A nanobody against an HPt domain from Amylibacter

The target is an HPt domain-containing protein from Amylibacter, possibly a single domain of a longer chain. Its binding site is a helical surface where acidic side chains lie beside valines and phenylalanines. The binder is a nanobody of 126 residues. All structures and binding outcomes described here come from computational prediction, and none has been measured.

Target sequence: MIDWAQIQQLEQDVGTEDLAEVTEVFLEEVDQAIDALRGVASLPNSDMASALHFLKGSAANLGFVQFANLCSDGEQLANNGASDAVKLEEIIATYDQSKHQFISQASNHCGLDFK

Starting nanobody: EVQLLESGGGLVQAGDSLRLSCAASGRSISTYSVGWFRQAPGKEREFVAAISWNGGRTYYADSVKGRFTISRDNAKNTVYLQMNSLKPEDTAIYYCAAGEGVAGRGGMYGRFYTYWGQGTQVTVSS

Predicted structure:
């Protein structure tokens, strides 16, 4: 679910203190965006594409690779006029799982500790 | 894909002000965080200022705090760098850069930015 090598490289590039802050803001912003999508059946194509574009870009920066791939697939659907085919529940569930894995396992891979 | 074009550079005297513009085309800048970086001859490129995609967070290098202000105008698809009290040490090529999903202090690091302008020269004489 998570590319930990990407997280470790990021830690080397910015240091643990800045990685911790980057991660905190990422989770805050993505949580808000995901919460806005909970219980939503569908969105207009342009709104769906914009939301998934943001989520894809944010996820890719922290190595949430499975979640980022689902957001990319959904963005393509919305760009092709098929936003009603986007599997929002799967996207949201994959984020929730990725977040739990990230929080629980980060201390095994880098200097972050959420406990 | 977004294209970025800087403008507003030039030759000025110490103590003067300049306003740099970073005009975006191809896509709305409203979903991008934007940073300004600069590179003087023989030096590494360094962070100057950044503004988050939603405008809620701004970041400045210590060397420019209180003198430079970054702002965005999504209606004009443009980001600005207001540079006051310029010093000879501010002489550099100034680049604007845009990135998707840049969070927090990540905006201070060039690795988070995918799209870069060609740069505009700022020269400050004593």
């Amino acid at each position: 679910m998570i590319d930990w090598a990407q997280i470790q490289q990021l830690e080397q590039d910015v240091g643990t203190e800045d990685l911790a802050e980057v991660t905190e803001v990422f989770l805050e912003e993505v949580d808000q965006a995901i919460d806005a999508l909970r219980g939503v059946a569908s969105l207009p194509n342009s709104d769906m594409a914009s939301a998934l574009h943001f989520l894809k870009g944010s996820a890719a920066n922290l190595g949430f690779v499975q979640f980022a791939n689902l957001c990319s697939d959904g963005e393509q659907l919305a760009n092709n006029g098929a936003s009603d085919a986007v599997k929002l529940e799967e996207i949201i569930a994959t984020y929730d799982q990725s977040k739990h894995q990230f929080i629980s396992q980060a201390s095994n891979h880098c200097g972050l500790d959420f406990k | 894909e977004v294209q970025l074009l800087e403008s507003g550079g030039g030759l000025v005297q110490a103590g003067d002000s300049l306003r740099l513009s970073c005009a975006a085309s191809g896509r709305s800048i409203s979903t991008y965080s934007v940073g300004w970086f600069r590179q003087a001859p023989g030096k590494e490129r360094e962070f100057v200022a950044a503004i988050s995609w939603n405008g809620g967070r701004t970041y400045y290098a210590d060397s420019v705090k209180g003198r430079f202000t970054i702002s965005r105008d999504n209606a004009k698809n443009t980001v600005y760098l207001q540079m006051n009290s310029l010093k000879p040490e501010d002489t550099a090529i100034y680049y604007c850069a845009a990135g998707e999903g840049v969070a927090g202090r990540g905006g201070m690091y060039g690795r988070f930015y995918t799209y870069w302008g060609q740069g505009t020269q700022v020269t400050v004489s004593s």

Residues are numbered sequentially along each chain, without an antibody numbering scheme. At the start, the nanobody's CDR2 loop meets target Val25, Glu28, Glu29 and Phe54, while CDR3 extends across the site from target Leu10 and Asp13 to His53 and Asn61. Every change is made in the nanobody, and each mutant is built on and compared with the baseline, the best design up to that point.

The first mutant combines Arg27Lys in CDR1 with Phe112Ala in CDR3. Arg27 only grazes target His53, while Phe112 rests against target Leu10 and Asn61. The pair is predicted to be very damaging, and no reliable binding arrangement emerges. Removing the ring may leave a nonpolar patch uncovered, but the two changes cannot be judged separately.

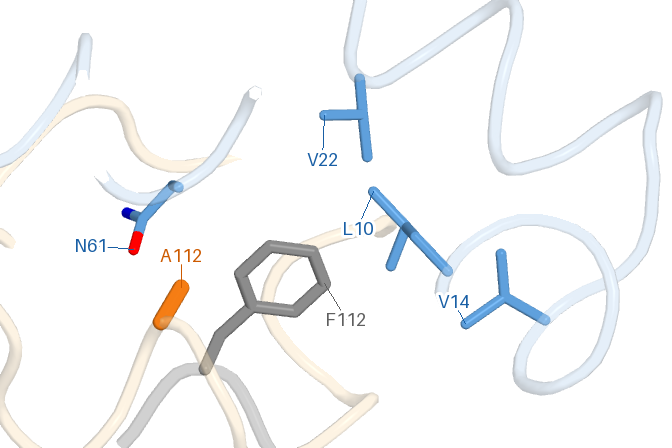
Phe112Ala near target Leu10, Val14, Val22 and Asn61, with the old side chain gray, the new one orange and target residues blue. In every panel, a dashed line is a polar contact in that particular model; the discussion ignores those that don't recur across predictions.

Arg105Asn and Arg111Asn replace two CDR3 arginines. Arg105 forms a salt bridge with target Asp18 and a backbone hydrogen bond with Glu21; Arg111 touches target Leu10 and pairs with Asp13. Computed binding goes down sharply, and the nanobody's position becomes uncertain. Losing two positive charges beside an acidic surface is a plausible cause, though either change could dominate.

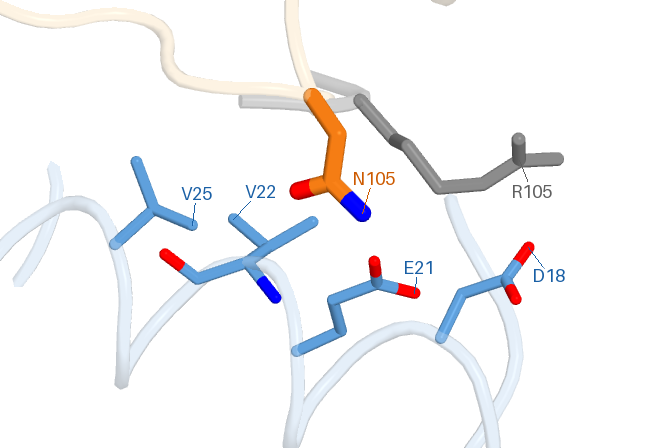
Arg105Asn beside target Asp18, Glu21, Val22 and Val25.

Arg57Lys in CDR2 comes together with Phe112Tyr. Arg57 lies across target Val25 and forms salt bridges with Glu28 and Glu29, and Phe112 has its contacts with target Leu10 and Asn61. The result is a predicted loss, with no dependable model of the complex. Both changes are conservative, and this mutant alone cannot show which matters.

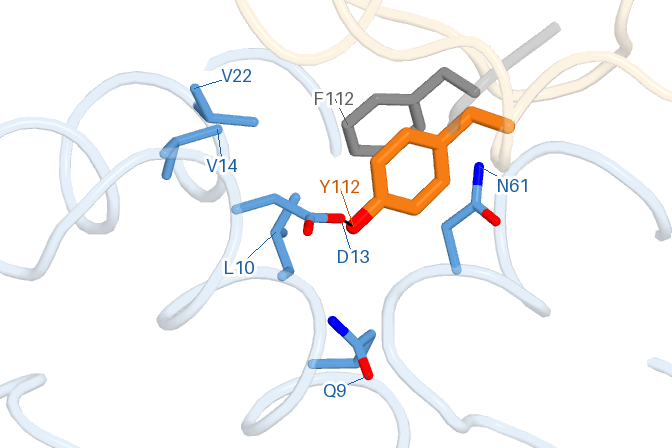
Phe112Tyr among target Gln9, Leu10, Asp13, Val14, Val22 and Asn61.

Gly104Gln adds a side chain in CDR3, where the glycine just brushes target Glu21 and Val25. By the model, this mutant is far less likely to bind, and it finds no settled placement. The loop may pass too close to the helix to fit glutamine, or it may need a backbone shape that glycine adopts most easily.

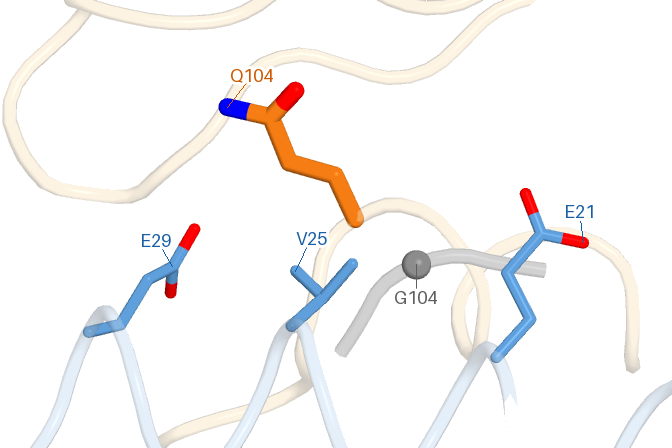
Gly104Gln near target Glu21, Val25 and Glu29.

Gly101Asp alters another CDR3 glycine, whose backbone hydrogen-bonds to target Asn61. The change is predicted to destabilize the complex severely, leaving no trustworthy structure to inspect. Aspartate probably crowds a close backbone approach, and it also brings negative charge toward an already acidic site.

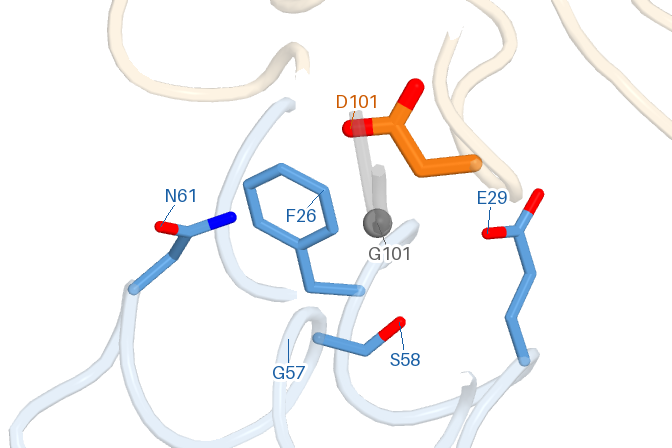
Gly101Asp with target Phe26, Glu29, Gly57, Ser58 and Asn61.

Arg57Lys now appears alone, at the residue that covers target Val25 and pairs with Glu28 and Glu29. Computed binding goes down and the placement is again doubtful, so the earlier double mutant's loss does not require Phe112Tyr. Charge alone seems insufficient in this arrangement, perhaps because lysine cannot span neighboring carboxylates as arginine's broad guanidinium group can.

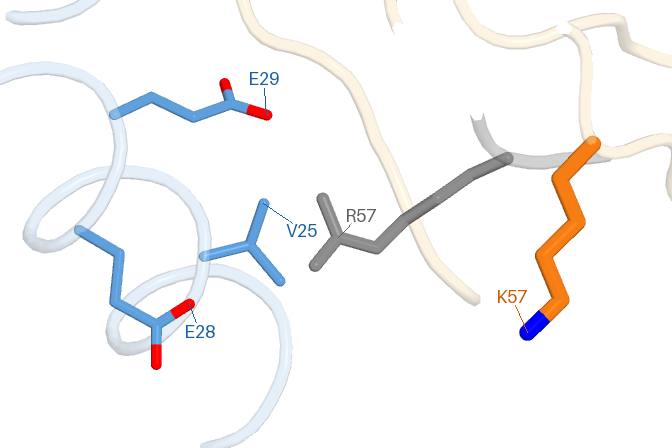
Arg57Lys beside target Val25, Glu28 and Glu29.

Tyr109Arg replaces a CDR3 tyrosine that lies against target Val14 and Asp18, hydrogen-bonding to the backbone of the former and to the latter. The change is predicted to be advantageous, and this mutant becomes the baseline. Arg109 makes no persistent target contact, but the nanobody shifts. Its Trp53 reaches target Ser50, and its Tyr59 gains a hydrogen bond to target Glu29 as Trp53 loses one. Its Arg57 slides from target Val25 toward Glu29, and its Glu100 gives up a hydrogen bond to target His53. The benefit may come from this repositioning or from general attraction to the acidic surface.

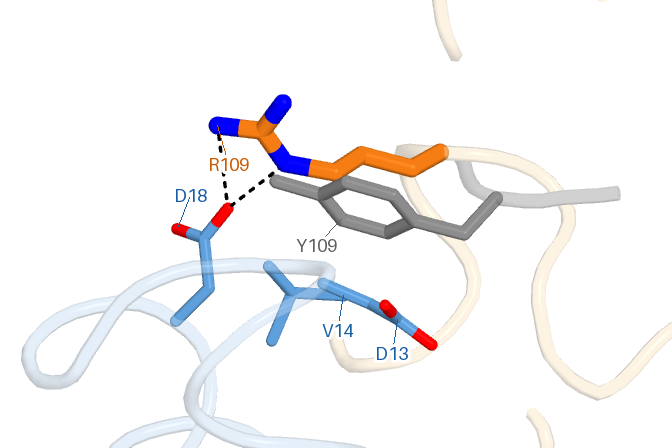
Tyr109Arg near target Asp13, Val14 and Asp18.

Tyr59Gln changes the CDR2 tyrosine that now rests on target Val25 and hydrogen-bonds to Glu29. A large predicted loss follows, with no credible docking arrangement. Glutamine can still donate a hydrogen bond, which suggests that the ring's reach or flat surface matters.

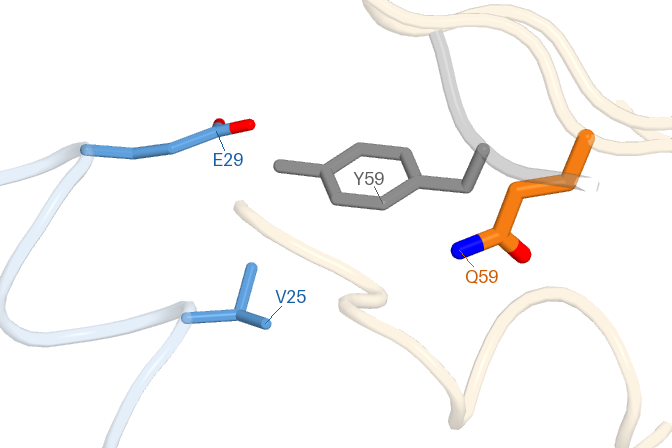
Tyr59Gln beside target Val25 and Glu29.

Arg109Ile revisits the CDR3 arginine, which has no lasting contact with the target. This is predicted to be highly damaging, and the model cannot place the nanobody with confidence. Direct contacts do not explain the result. Branched, nonpolar isoleucine may suit the loop or its acidic surroundings less well than either tyrosine or arginine.

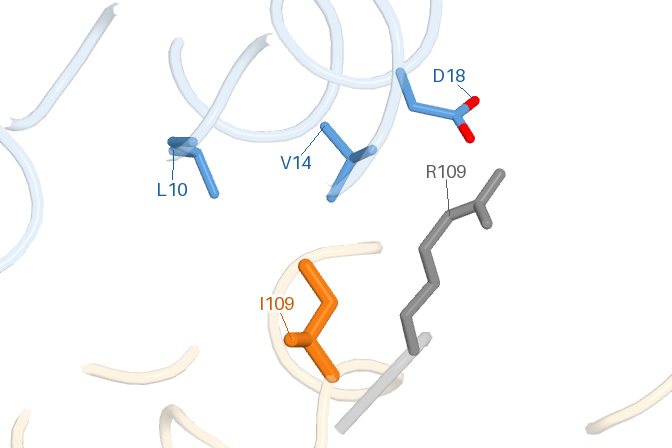
Arg109Ile near target Leu10, Val14 and Asp18.

Arg57Ser shortens a CDR2 side chain that in this baseline lies along target Glu28 and Glu29, with a salt bridge to Glu28. The change is predicted to be tolerated, with no clear gain, so the baseline keeps arginine. Ser57 only skims target Glu29 and Gln32, while nanobody Glu100 gains a backbone hydrogen bond to target Asn61. The salt bridge thus appears dispensable here. Lysine was tried before the nanobody shifted, so the demands on this position may depend on how the binder sits.

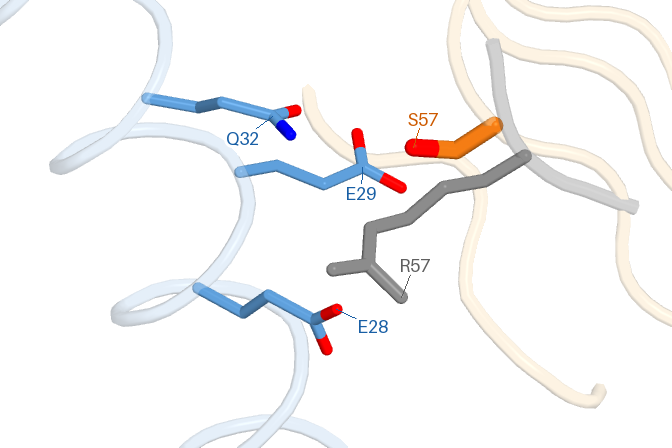
Arg57Ser with target Glu28, Glu29 and Gln32.

Trp53Arg replaces the CDR2 tryptophan that covers target Ser50, Ala51 and Phe54. The mutant is less likely to bind, by the model. Arg53 retains only the contact with target Phe54, and the nanobody moves: its Arg27 hydrogen-bonds to target His53, but its Tyr59 lets go of target Glu29 and its Val102 leaves target Val25. This largely nonpolar patch probably suits an aromatic ring better than a charged group.

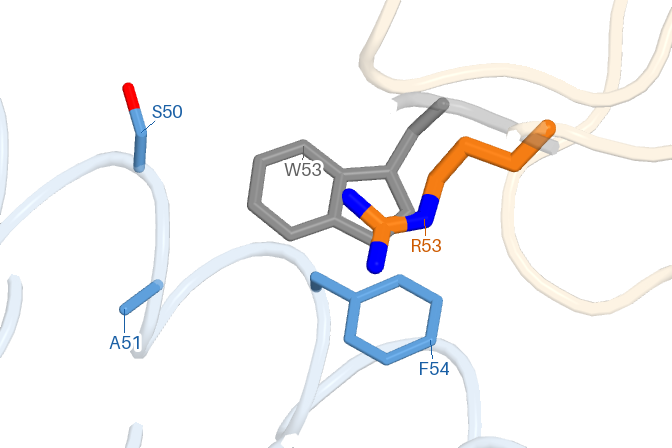
Trp53Arg beside target Ser50, Ala51 and Phe54.

Tyr59Val puts a small hydrophobic residue in place of the tyrosine that meets target Val25 and Glu29. Computed binding falls steeply, and no well-defined complex results. Valine has neither the length nor the hydroxyl of tyrosine, so nonpolar character alone seems inadequate.

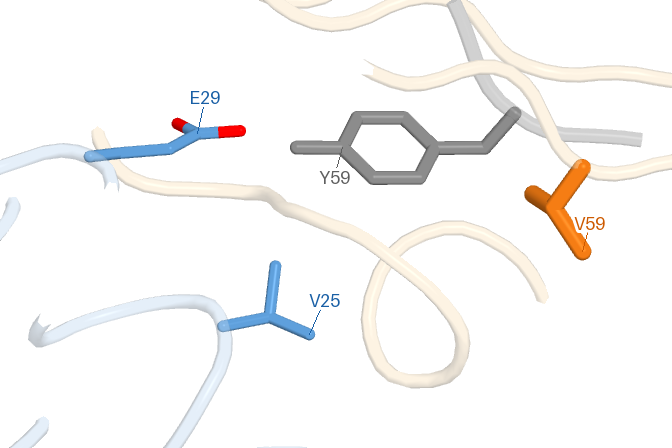
Tyr59Val near target Val25 and Glu29.

Ser52Thr and Tyr59Arg are paired in CDR2. Ser52 makes only marginal contact with target Glu29, the hydrogen-bonding partner of Tyr59, whose ring covers target Val25. Together they are predicted to destabilize the complex greatly, and its geometry is left unresolved. The result fits a need for tyrosine at position 59, although threonine may contribute.

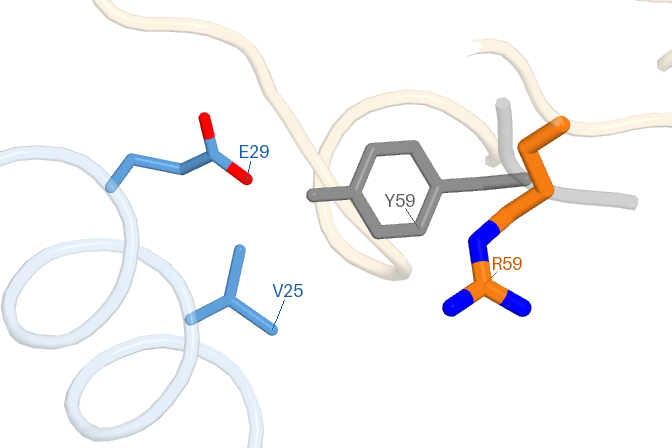
Tyr59Arg beside target Val25 and Glu29.

Arg111His and Phe112Gln alter adjacent CDR3 residues. Arg111 touches target Leu10 and forms a salt bridge with Asp13, while Phe112 now leans on target Val22 and Asn61. This mutant gives a predicted loss. Both new residues hydrogen-bond to target Asp13, His111 to its backbone, and the nanobody shifts, regaining some starting contacts but losing the bond from its Tyr59 to target Glu29. The new polar contacts apparently do not make up for those surrendered, though neither change is isolated.

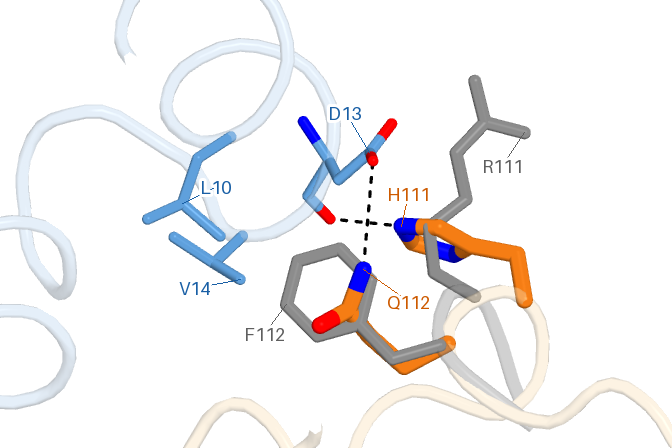
Arg111His and Phe112Gln near target Leu10, Asp13 and Val14, with the old binder laid onto the new pose.

Arg105Lys changes a CDR3 arginine that in this baseline pairs with target Glu21 and touches Val25. Computed binding is essentially unchanged, and the baseline stays as it is. Lys105 holds no consistent target contact, so that particular salt bridge seems unnecessary. The retained positive charge may be enough.

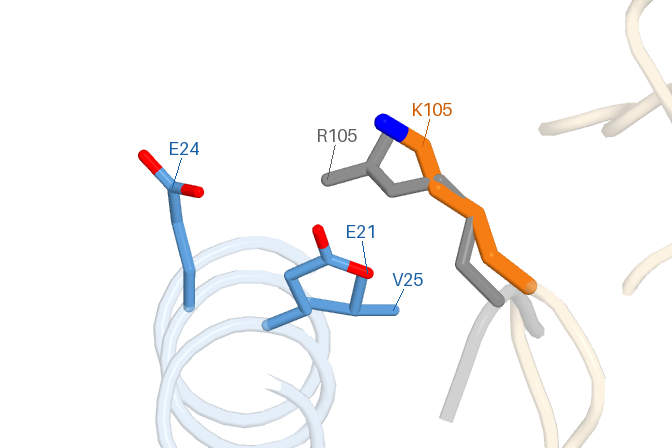
Arg105Lys near target Glu21, Glu24 and Val25.

Val102Ser and Arg111Thr both fall in CDR3. Val102 nestles among target Val25, Phe26, Glu29, Phe54 and Ser58, with backbone hydrogen bonds to Ser58 and Asn61; Arg111 meets target Leu10 and Asp13. The pair brings a large predicted gain and becomes the baseline. Ser102 keeps the backbone bonds and the contact with target Phe54 and adds a hydrogen bond to Glu29, while Thr111 makes no regular target contact.

The nanobody also shifts. Its Arg27 gains a hydrogen bond to target His53 and a salt bridge to Glu75, its Arg57 returns to target Val25, and its Tyr59 releases target Glu29. A small hydroxyl-bearing residue may suit a recess bordered by a carboxylate, but the credit cannot be divided between the two changes.

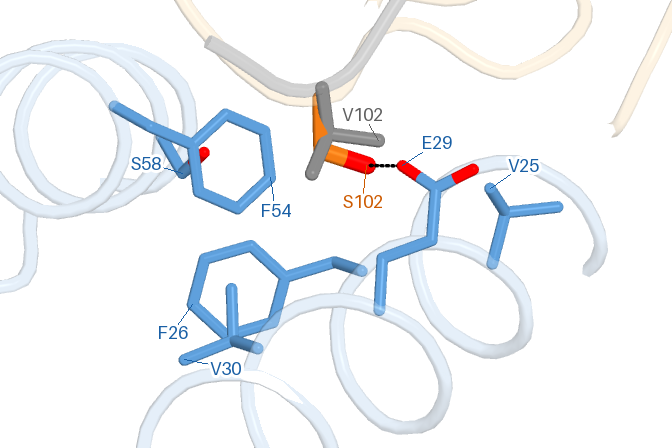
Val102Ser among target Val25, Phe26, Glu29, Val30, Phe54 and Ser58.

Trp53Phe reduces the size of the CDR2 ring, which now contacts just target Phe54. The change is predicted to stabilize the complex and is carried into the baseline. Phe53 keeps that contact and also lies against target Glu29. The smaller ring probably fits the shifted interface better while preserving the aromatic surface that arginine lacked.

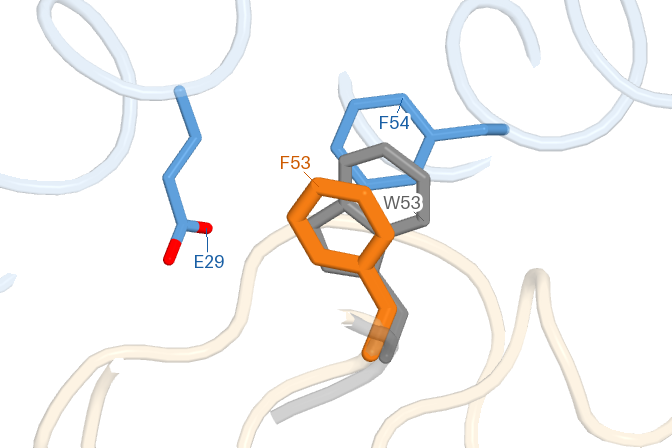
Trp53Phe beside target Glu29 and Phe54.

Glu100Asp and Arg105Ser shorten two CDR3 side chains. Glu100 rests on target His53 and makes a backbone hydrogen bond to Asn61; Arg105 lies along target Asp18 and Glu21, with a salt bridge to Asp18. The combination is predicted to be strongly damaging. Asp100 hydrogen-bonds to target His53 and Ser105 to target Glu21, but the salt bridge disappears, as does the hydrogen bond from nanobody Arg27 to target His53. Either the lost charge or the rearrangement around the histidine could be responsible.

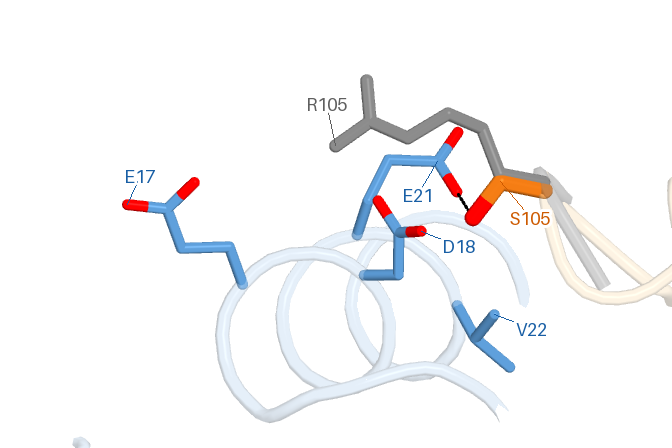
Arg105Ser near target Glu17, Asp18, Glu21 and Val22.

The best design overall carries Trp53Phe, Val102Ser, Tyr109Arg and Arg111Thr. Its predicted binding is far better than that of the starting nanobody, and its interface is modelled with confidence.

Final nanobody: EVQLLESGGGLVQAGDSLRLSCAASGRSISTYSVGWFRQAPGKEREFVAAISFNGGRTYYADSVKGRFTISRDNAKNTVYLQMNSLKPEDTAIYYCAAGEGSAGRGGMRGTFYTYWGQGTQVTVSS

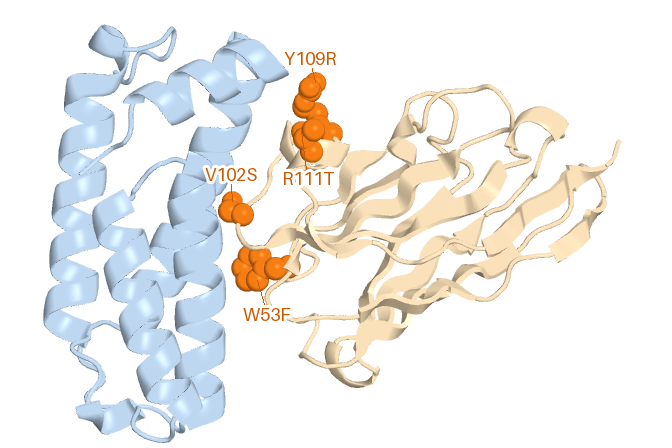
The whole final complex, with the target pale blue, the binder pale orange and side chains that differ from the start as orange spheres.

For this target, the predictions favor a CDR3 that approaches closely, with glycines at 101 and 104 and backbone hydrogen bonds to target Ser58 and Asn61. Serine at 102, tested only alongside threonine at 111, fits against target Phe26 and bonds to Glu29. Position 53 favors an aromatic ring against target Phe54, with phenylalanine preferred to tryptophan. Position 59 favors tyrosine, which finally hydrogen-bonds to target Glu21.

Around this center, the predictions favor positive charge facing the acidic helices: arginine at 109, which finally reaches target Asp13 and Val14, and arginine or possibly lysine at 105. Nanobody Arg27, Tyr32 and Glu100 gather around target His53. Arg57 pairs with target Glu28 and Glu29, although serine serves equally in one arrangement.

The predictions argue against enlarging the two glycines, replacing Tyr59, or placing arginine at 53, lysine at 57 or isoleucine at 109. Replacing Phe112 or neutralizing position 105 also warrants caution, though each was tried only alongside other changes.